Designing a minibinder against UPF0102 protein FJY46_01195

A tryptophan on a strand near the end of the target chain marks this binding site, which also takes in nearby loops and helical residues. The target is UPF0102 protein FJY46_01195 from Betaproteobacteria, possibly a single domain of it, and the binder has 67 residues. Nothing here is measured; every structure and effect is a prediction.

Target sequence: MEKTLADSKRRAQQAAQRGRQAEDQACDWLTRQGLVLVERNSRFRGGEIDLVMRDKTSIVFVEVRYRSHMAYGGALASLNPKKQSRIRHAASCYLQRTYGNCHWPSCRFDVILIQAGTLSWIPGAF

Starting binder: QSRAAYVIRRIMEETPLSRRLKAAGLEFVRENPGATNVELIMYLAKKLGMDEPEVVELMQKHFRGPQ

The predicted pose of the binder on its target:
């Protein structure tokens, strides 16, 4: 009981650390491409956004996907329609909170895929 | 038109591999007119026996047009 609980806690901490590291890598890389960070880990009822960035006048909502090993297939499989819908909902909440009844900027959804040491940027992914 | 359709139509057939990618992608978007870029990439990876980063790189290398 105690060993199993401690092992579960350690695995959760390691996964969270890898997730934070992937988000840091994605943010740094996109910044080098000229995007500007607005907010990280925006949370709303029913969804969350990993990175909110700006590309000139457009708002870019970024989902970061991480896979350490190629044998489990591609990282994009877990970004299913339900997850995409939750991200779109969170983006709508962000825009409503930030702009309200004012003019909303154009926006897009990008994916950063980090797999086997390679970073891939998929602009307008969904 | 979907973003997937927009992107795949603007892939140049500069090599045998990019030609195969474009042909498969055009078939996919014809059969799935609302498909996202993520769905297109996943389909192409499976169809061509490539991993997703390789598909993304190949698409970006041969893409011509405004983002």

All mutations are in the binder. Each trial is made on, and compared with, the best design so far, called the reference. Only improvements are carried forward.

Trial 1. Q: Binder Ser18, in helix 2, has no steady target contact. Should S18A be avoided? A: Not necessarily; predicted binding is about the same, and the reference stays. Alanine makes no lasting contact either, so the lost hydroxyl probably matters little.

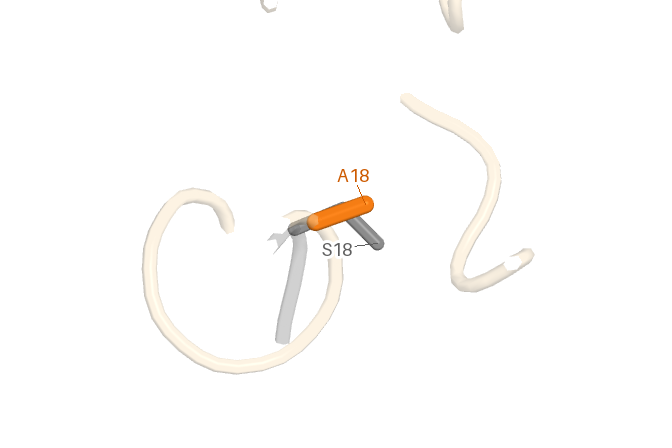
S18A, with no target residue near enough to draw; close-ups show old side chains in gray, new ones in orange and target residues in blue. The close-ups each come from a single predicted structure, whose polar contacts are dashed; the discussion ignores those that don't recur across predictions.

Trial 2. Q: Binder Val38, in helix 3, packs against target Leu76 and Ala125, with a backbone hydrogen bond to the latter. Does V38L damage binding? A: It doesn't; predicted binding improves, and this becomes the reference. Leucine keeps those contacts and reaches target Leu79, although binder Ile41 loses target Leu76. The longer side chain probably fills this hydrophobic pocket better.

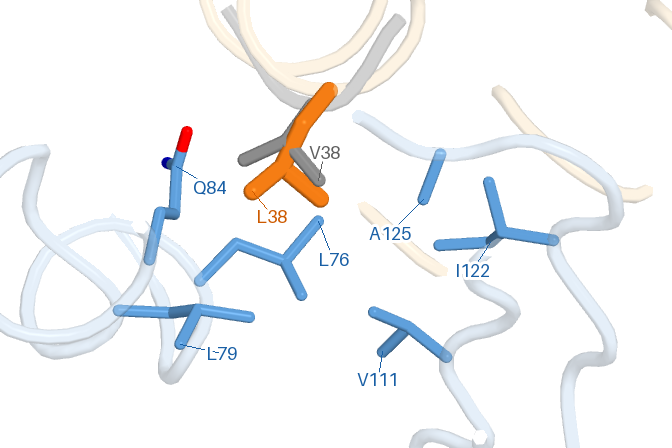
V38L among target Leu76, Leu79, Val111, Ile122 and Ala125.

Trial 3. Q: Binder Asn37, in helix 3, packs and shares a backbone hydrogen bond with target Ala125. In the binder's loops, Asp51 rests on target Met70 and Gln67 grazes target Pro123. Which way does N37Y+D51F+Q67W shift affinity? A: Neither way; predicted affinity is about unchanged. Tyr37 adds target Ile122 and Pro123, Phe51 keeps Met70, and Trp67 settles against Pro123. The extra aromatic packing brings no net gain, though individual effects could cancel.

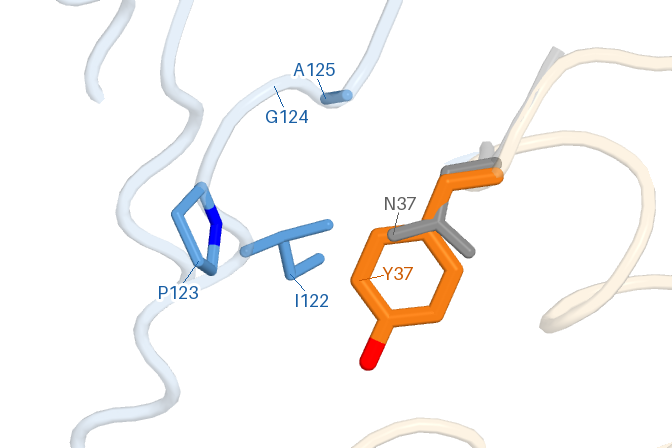
N37Y beside target Ile122, Pro123, Gly124 and Ala125.

Trial 4. Q: Binder Glu52, in helix 4, packs against target Gly74 and Leu76 and hydrogen-bonds to the backbone of Ala75 and Leu76. Does E52Y make the association less stable? A: Yes, it is predicted to be less stable. Tyrosine touches target Gly73 and Leu76 without those hydrogen bonds, and binder Met42 loses target Ala77. The carboxylate probably caps the exposed backbone NH groups at the start of the target helix, which a ring cannot do.

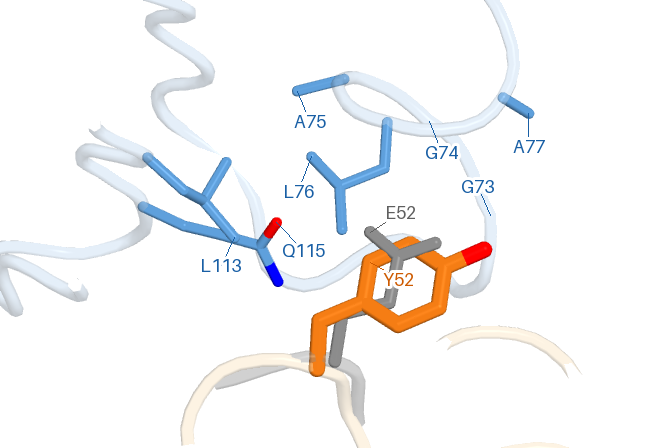
E52Y near target Gly73, Gly74, Ala75 and Leu76.

Trial 5. Q: Binder Arg3, in helix 1, brushes target Pro123 and Gly124. What does R3F do to binding? A: It impairs predicted binding. Phenylalanine packs against both residues, and binder Asn37 gains a hydrogen bond to the target's Pro123 backbone, so the contacts do not explain the decline.

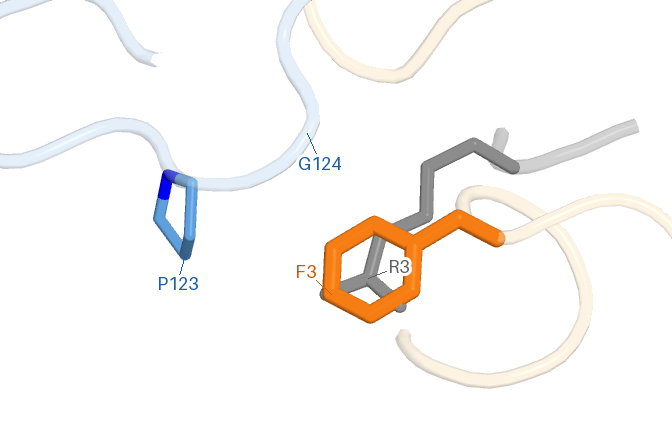
R3F beside target Pro123 and Gly124.

Trial 6. Q: Binder Asn37 lies against target Ala125 and Asp51 against target Met70, while Lys46, in helix 3, has no steady partner. Following N37E+K46F+D51E, how does the binder compare with the reference? A: It is predicted to bind far worse. No reliable binding arrangement emerges, so the contacts cannot be read and no single mutation can be blamed.

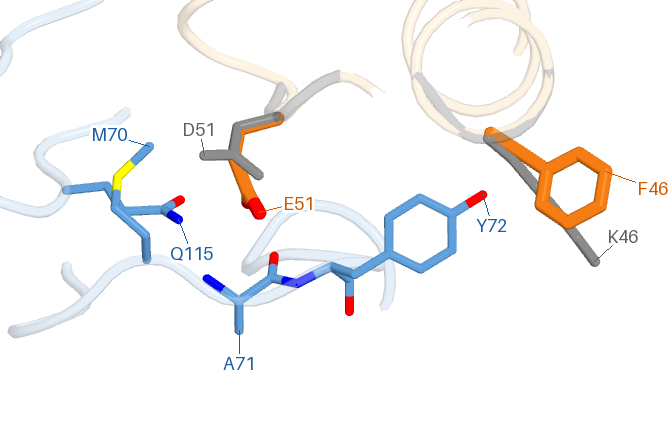
K46F and D51E, overlaid on the reference pose, near target Met70, Ala71, Tyr72 and Gln115.

Trial 7. Q: Binder Pro53, in helix 4, sits against target Leu113 and Gln115; Lys47 in helix 3 and Gly49 in the following loop have no steady contacts. Should K47R+G49D+P53A be avoided? A: Yes, predicted binding drops sharply. Ala53 only skims target Leu113, Gln115 and Ser120, Arg47 and Asp49 find no partners, and binder Asp51 loses target Met70. Losing proline's packing or glycine's flexibility could be responsible.

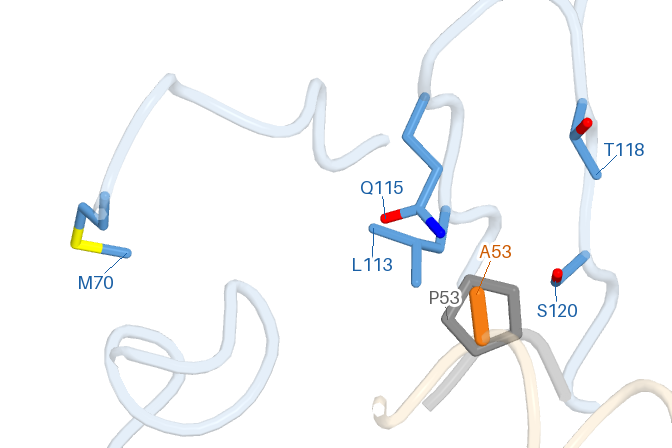
P53A near target Met70, Leu113, Gln115 and Ser120.

Trial 8. Q: Binder Val56, in helix 4, packs against target Ser120 and Ile122; Arg3 grazes target Pro123 and Gly124; Ala45, in helix 3, has no steady contact. Does R3K+A45M+V56A damage binding? A: It does; predicted binding suffers greatly. Ala56 loses Ile122, while Lys3 and Met45 touch the target only lightly. Some contacts form elsewhere, but binder Asp51 and Pro53 lose target Met70 and Leu113, respectively. Shrinking Val56 may leave a gap, though its effect is not isolated.

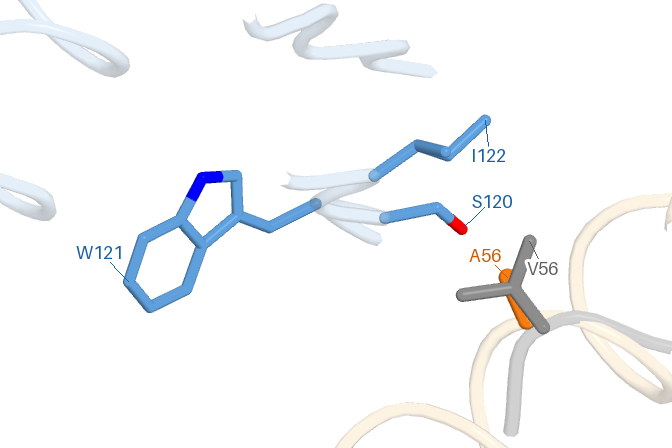
V56A beside target Ser120, Trp121 and Ile122.

Trial 9. Q: Binder Leu38 contacts target Leu76, Leu79 and Ala125, Ala45 lacks a steady partner, and Pro53 meets target Leu113 and Gln115. Which way does L38M+A45V+P53L shift affinity? A: Downward; predicted affinity falls steeply. Met38 keeps leucine's contacts and Val45 adds none, but Leu53 loses Leu113 and binder Asn37 leaves target Ala125. A new salt bridge from binder Asp51 to target Arg67 does not compensate. Replacing proline is a plausible but unproven cause.

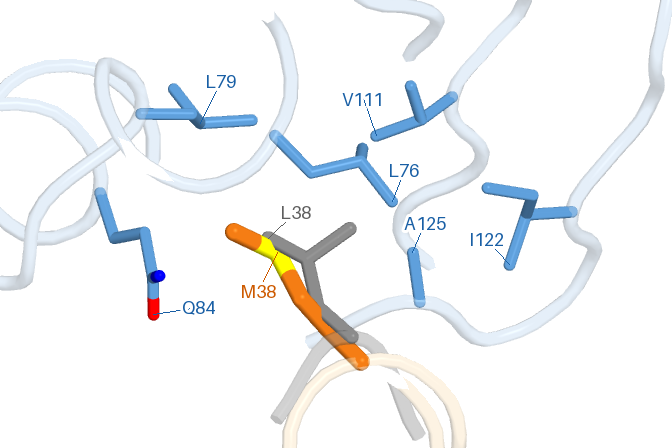
L38M among target Leu76, Leu79, Ile122 and Ala125.

Trial 10. Q: Binder Met50, in the loop before helix 4, has no steady target contact. Does M50F make the association less stable? A: Yes, it is predicted to be far less stable, with no dependable placement on the target. Contacts do not explain this; the rigid ring might disturb the binder's own packing.

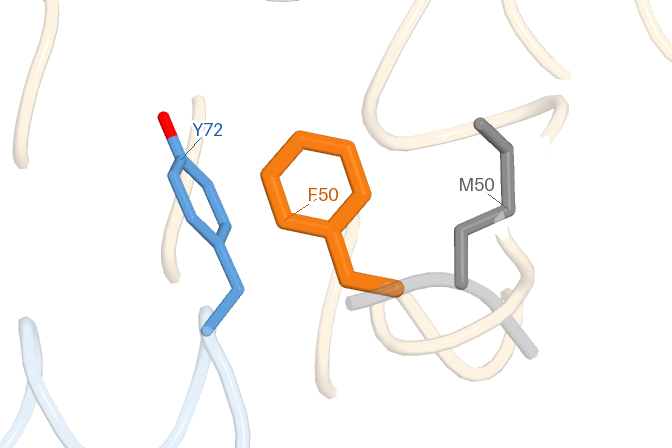
M50F near target Tyr72.

Trial 11. Q: Binder Met42, in helix 3, packs against target Leu76 and Ala77; Arg3 brushes target Pro123 and Gly124; Lys47 has no steady contact. What does R3M+M42W+K47M do to binding? A: It severely impairs predicted binding. The binder shifts: Met3 packs against target Arg108, Pro123 and Gly124, but Trp42 and Met47 have no lasting partners, and binder Leu38 loses target Leu79. Tryptophan may be too bulky here, although the mutations cannot be separated.

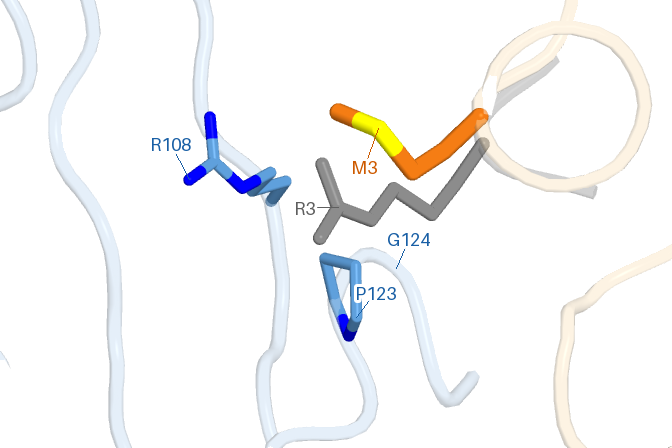
R3M near target Arg108, Pro123 and Gly124, with the reference overlaid on the new pose.

Trial 12. Q: Binder Glu52 hydrogen-bonds to the backbone of target Ala75 and Leu76. Following E52K, how does the binder compare with the reference? A: It is predicted to bind far worse, and no trustworthy pose is found. Lysine cannot accept those hydrogen bonds, and its positive charge probably suits the start of a helix poorly.

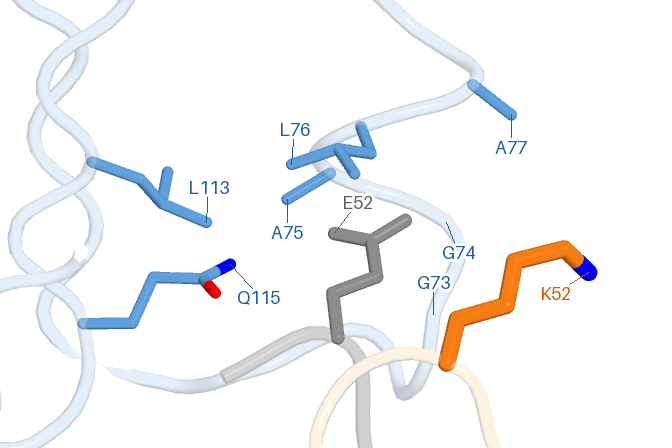
E52K near target Gly74, Ala75, Leu76 and Ala77.

Trial 13. Q: Binder Glu52 also packs against target Gly74 and Leu76. Should E52L be avoided? A: Yes, predicted binding drops heavily. Leucine touches target Leu76 and Leu113 but forms no hydrogen bonds to them, and binder Met42 again loses target Ala77. Hydrophobic packing apparently cannot replace the carboxylate.

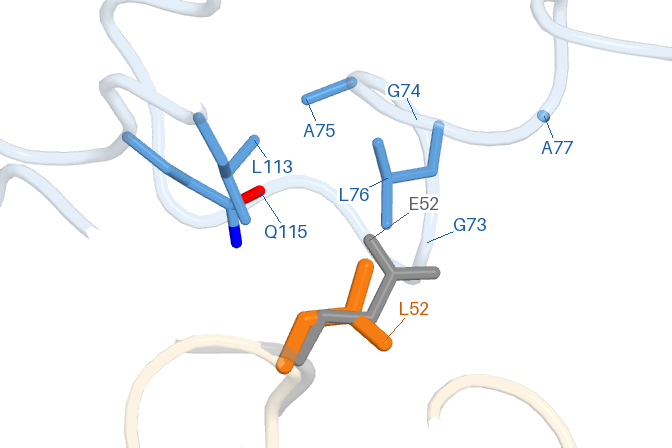
E52L near target Ala75, Leu76 and Leu113.

Trial 14. Q: Binder Leu38 occupies the pocket by target Leu76 and Leu79, Ala45 has no steady contact, and Glu52 bonds to the target backbone. Does L38F+A45T+E52K damage binding? A: It does; predicted binding suffers greatly. The pose moves: Phe38 adds target Ile122 and Thr45 meets Leu76, but Lys52 merely grazes Tyr72, and binder Pro53 loses target Leu113 and Gln115. E52K is very harmful alone, so this says little about the other mutations.

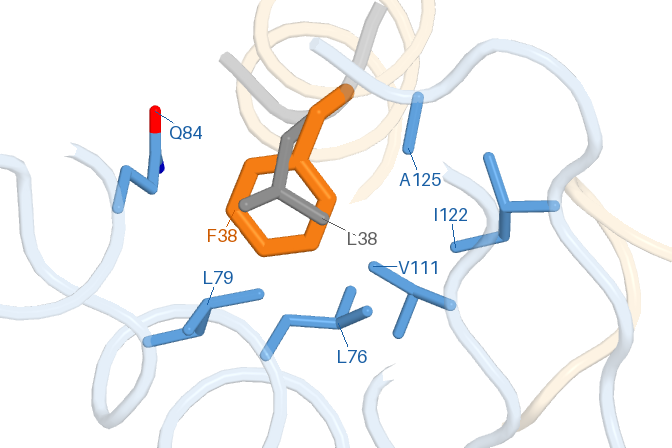
L38F among target Leu76, Leu79, Ile122 and Ala125.

Trial 15. Q: Binder Asn37 contacts target Ala125, Asp51 contacts target Met70, and Gln60, in helix 4, hydrogen-bonds to the backbone of target Trp121. Which way does N37V+D51F+Q60H shift affinity? A: Upward; predicted affinity rises, and this becomes the reference. Each new residue keeps its predecessor's contacts, and binder Ile41 regains target Leu76. Valine and phenylalanine may better suit their nonpolar partners, but no mutation earns sole credit, and D51F also appears in the neutral trial 3.

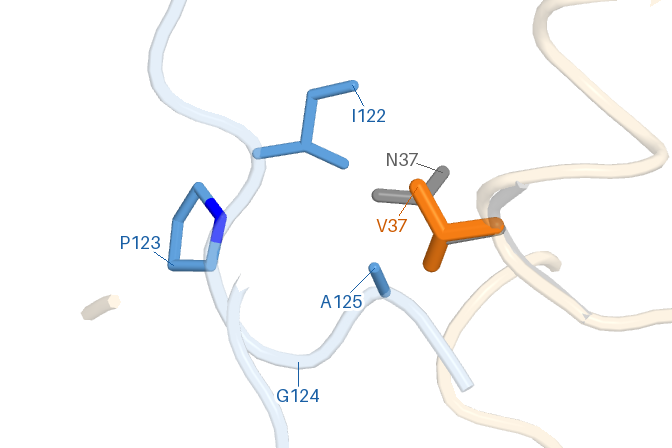
N37V beside target Ile122, Pro123, Gly124 and Ala125.

Trial 16. Q: Binder Val37 packs against target Ala125, Arg3 skims target Pro123 and Gly124, and Gln67 brushes Pro123. Does R3W+V37N+Q67A make the association less stable? A: Yes, it is predicted to be much less stable. Trp3 packs against Pro123 and Gly124, Asn37 adds Ile122 and a hydrogen bond to the Pro123 backbone, and Ala67 loses contact. The contacts give no clear explanation, though the result echoes R3F.

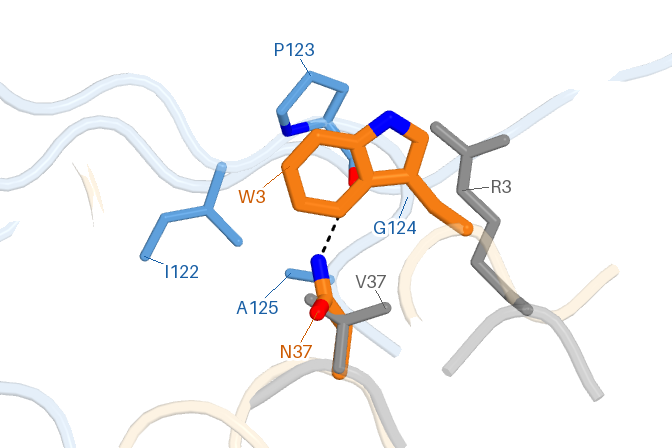
V37N and R3W beside target Ile122, Pro123, Gly124 and Ala125.

Trial 17. Q: Binder Leu38 now nestles among target Leu76, Leu79, Val111, Ile122, Ala125 and Phe126. What does L38W do to binding? A: It impairs predicted binding. Tryptophan hydrogen-bonds to the Leu76 and Leu79 backbone and reaches Asn80 and Pro81, but gives up Val111, Ile122 and Phe126. Binder Glu52 loses its hydrogen bond to target Leu76, and Pro53 loses target Leu113. The ring is probably too large for the pocket.

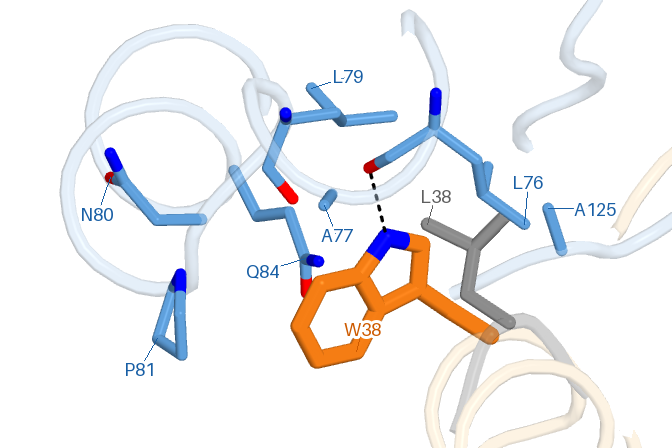
L38W near target Leu76, Leu79, Asn80, Pro81 and Ala125.

Trial 18. Q: Binder Ile41, in helix 3, packs against target Leu76 and Ile122, Phe51 rests on target Met70, and Glu52 bonds to the Leu76 backbone. Following I41M+F51I+E52T, how does the binder compare with the reference? A: It is predicted to bind far worse. Met41 only grazes its partners, Ile51 trades Met70 for Leu76, and Thr52 has no steady contact. Losing glutamate is a likely contributor, given the earlier results at this position.

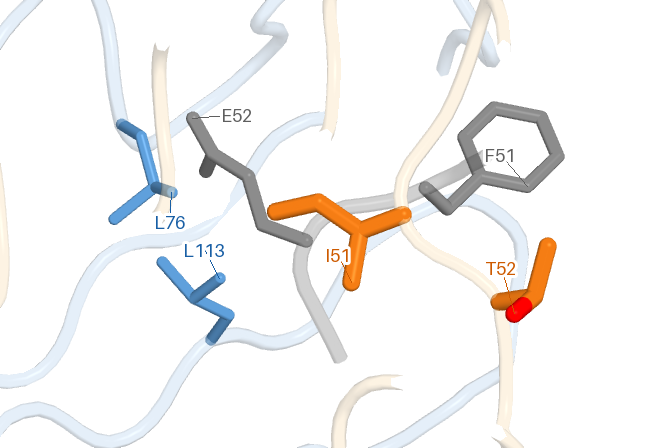
E52T and F51I near target Leu76 and Leu113, with the reference overlaid on the new pose.

The best design comes from trial 15 and carries N37V+V38L+D51F+Q60H. It is predicted to bind far better than the starting binder, with a confidently modelled interface.

Final binder: QSRAAYVIRRIMEETPLSRRLKAAGLEFVRENPGATVLELIMYLAKKLGMFEPEVVELMHKHFRGPQ

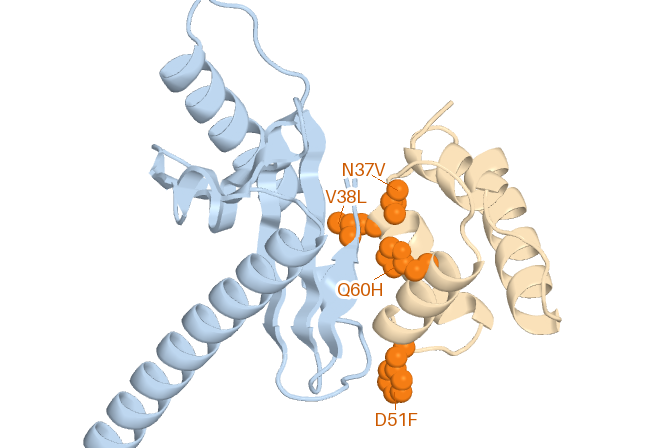
The final complex, with the target in pale blue, the binder in pale orange and side chains that differ from the start as orange spheres.

For this target, the predictions favor a fitted hydrophobic core anchored by backbone hydrogen bonds. Binder position 38 does best with leucine in the pocket around target Leu76, Leu79 and Ile122; valine seems too short and tryptophan too large. Position 52 needs glutamate, among the residues tried, to bond to the target backbone at Leu76.

Around them, nonpolar binder residues Ile41, Met42, Pro53 and Val56 cover target Leu76, Ala77, Leu113 and Ile122, and are best kept, although they are changed only in combinations. Binder Val37 against target Ala125, Phe51 against Met70 and His60 bonding to the Trp121 backbone are favored as a set. The predictions argue against aromatic rings at binder positions 3 and 50, against aromatic, aliphatic or positive replacements for Glu52, and against assuming that more contacts mean tighter binding.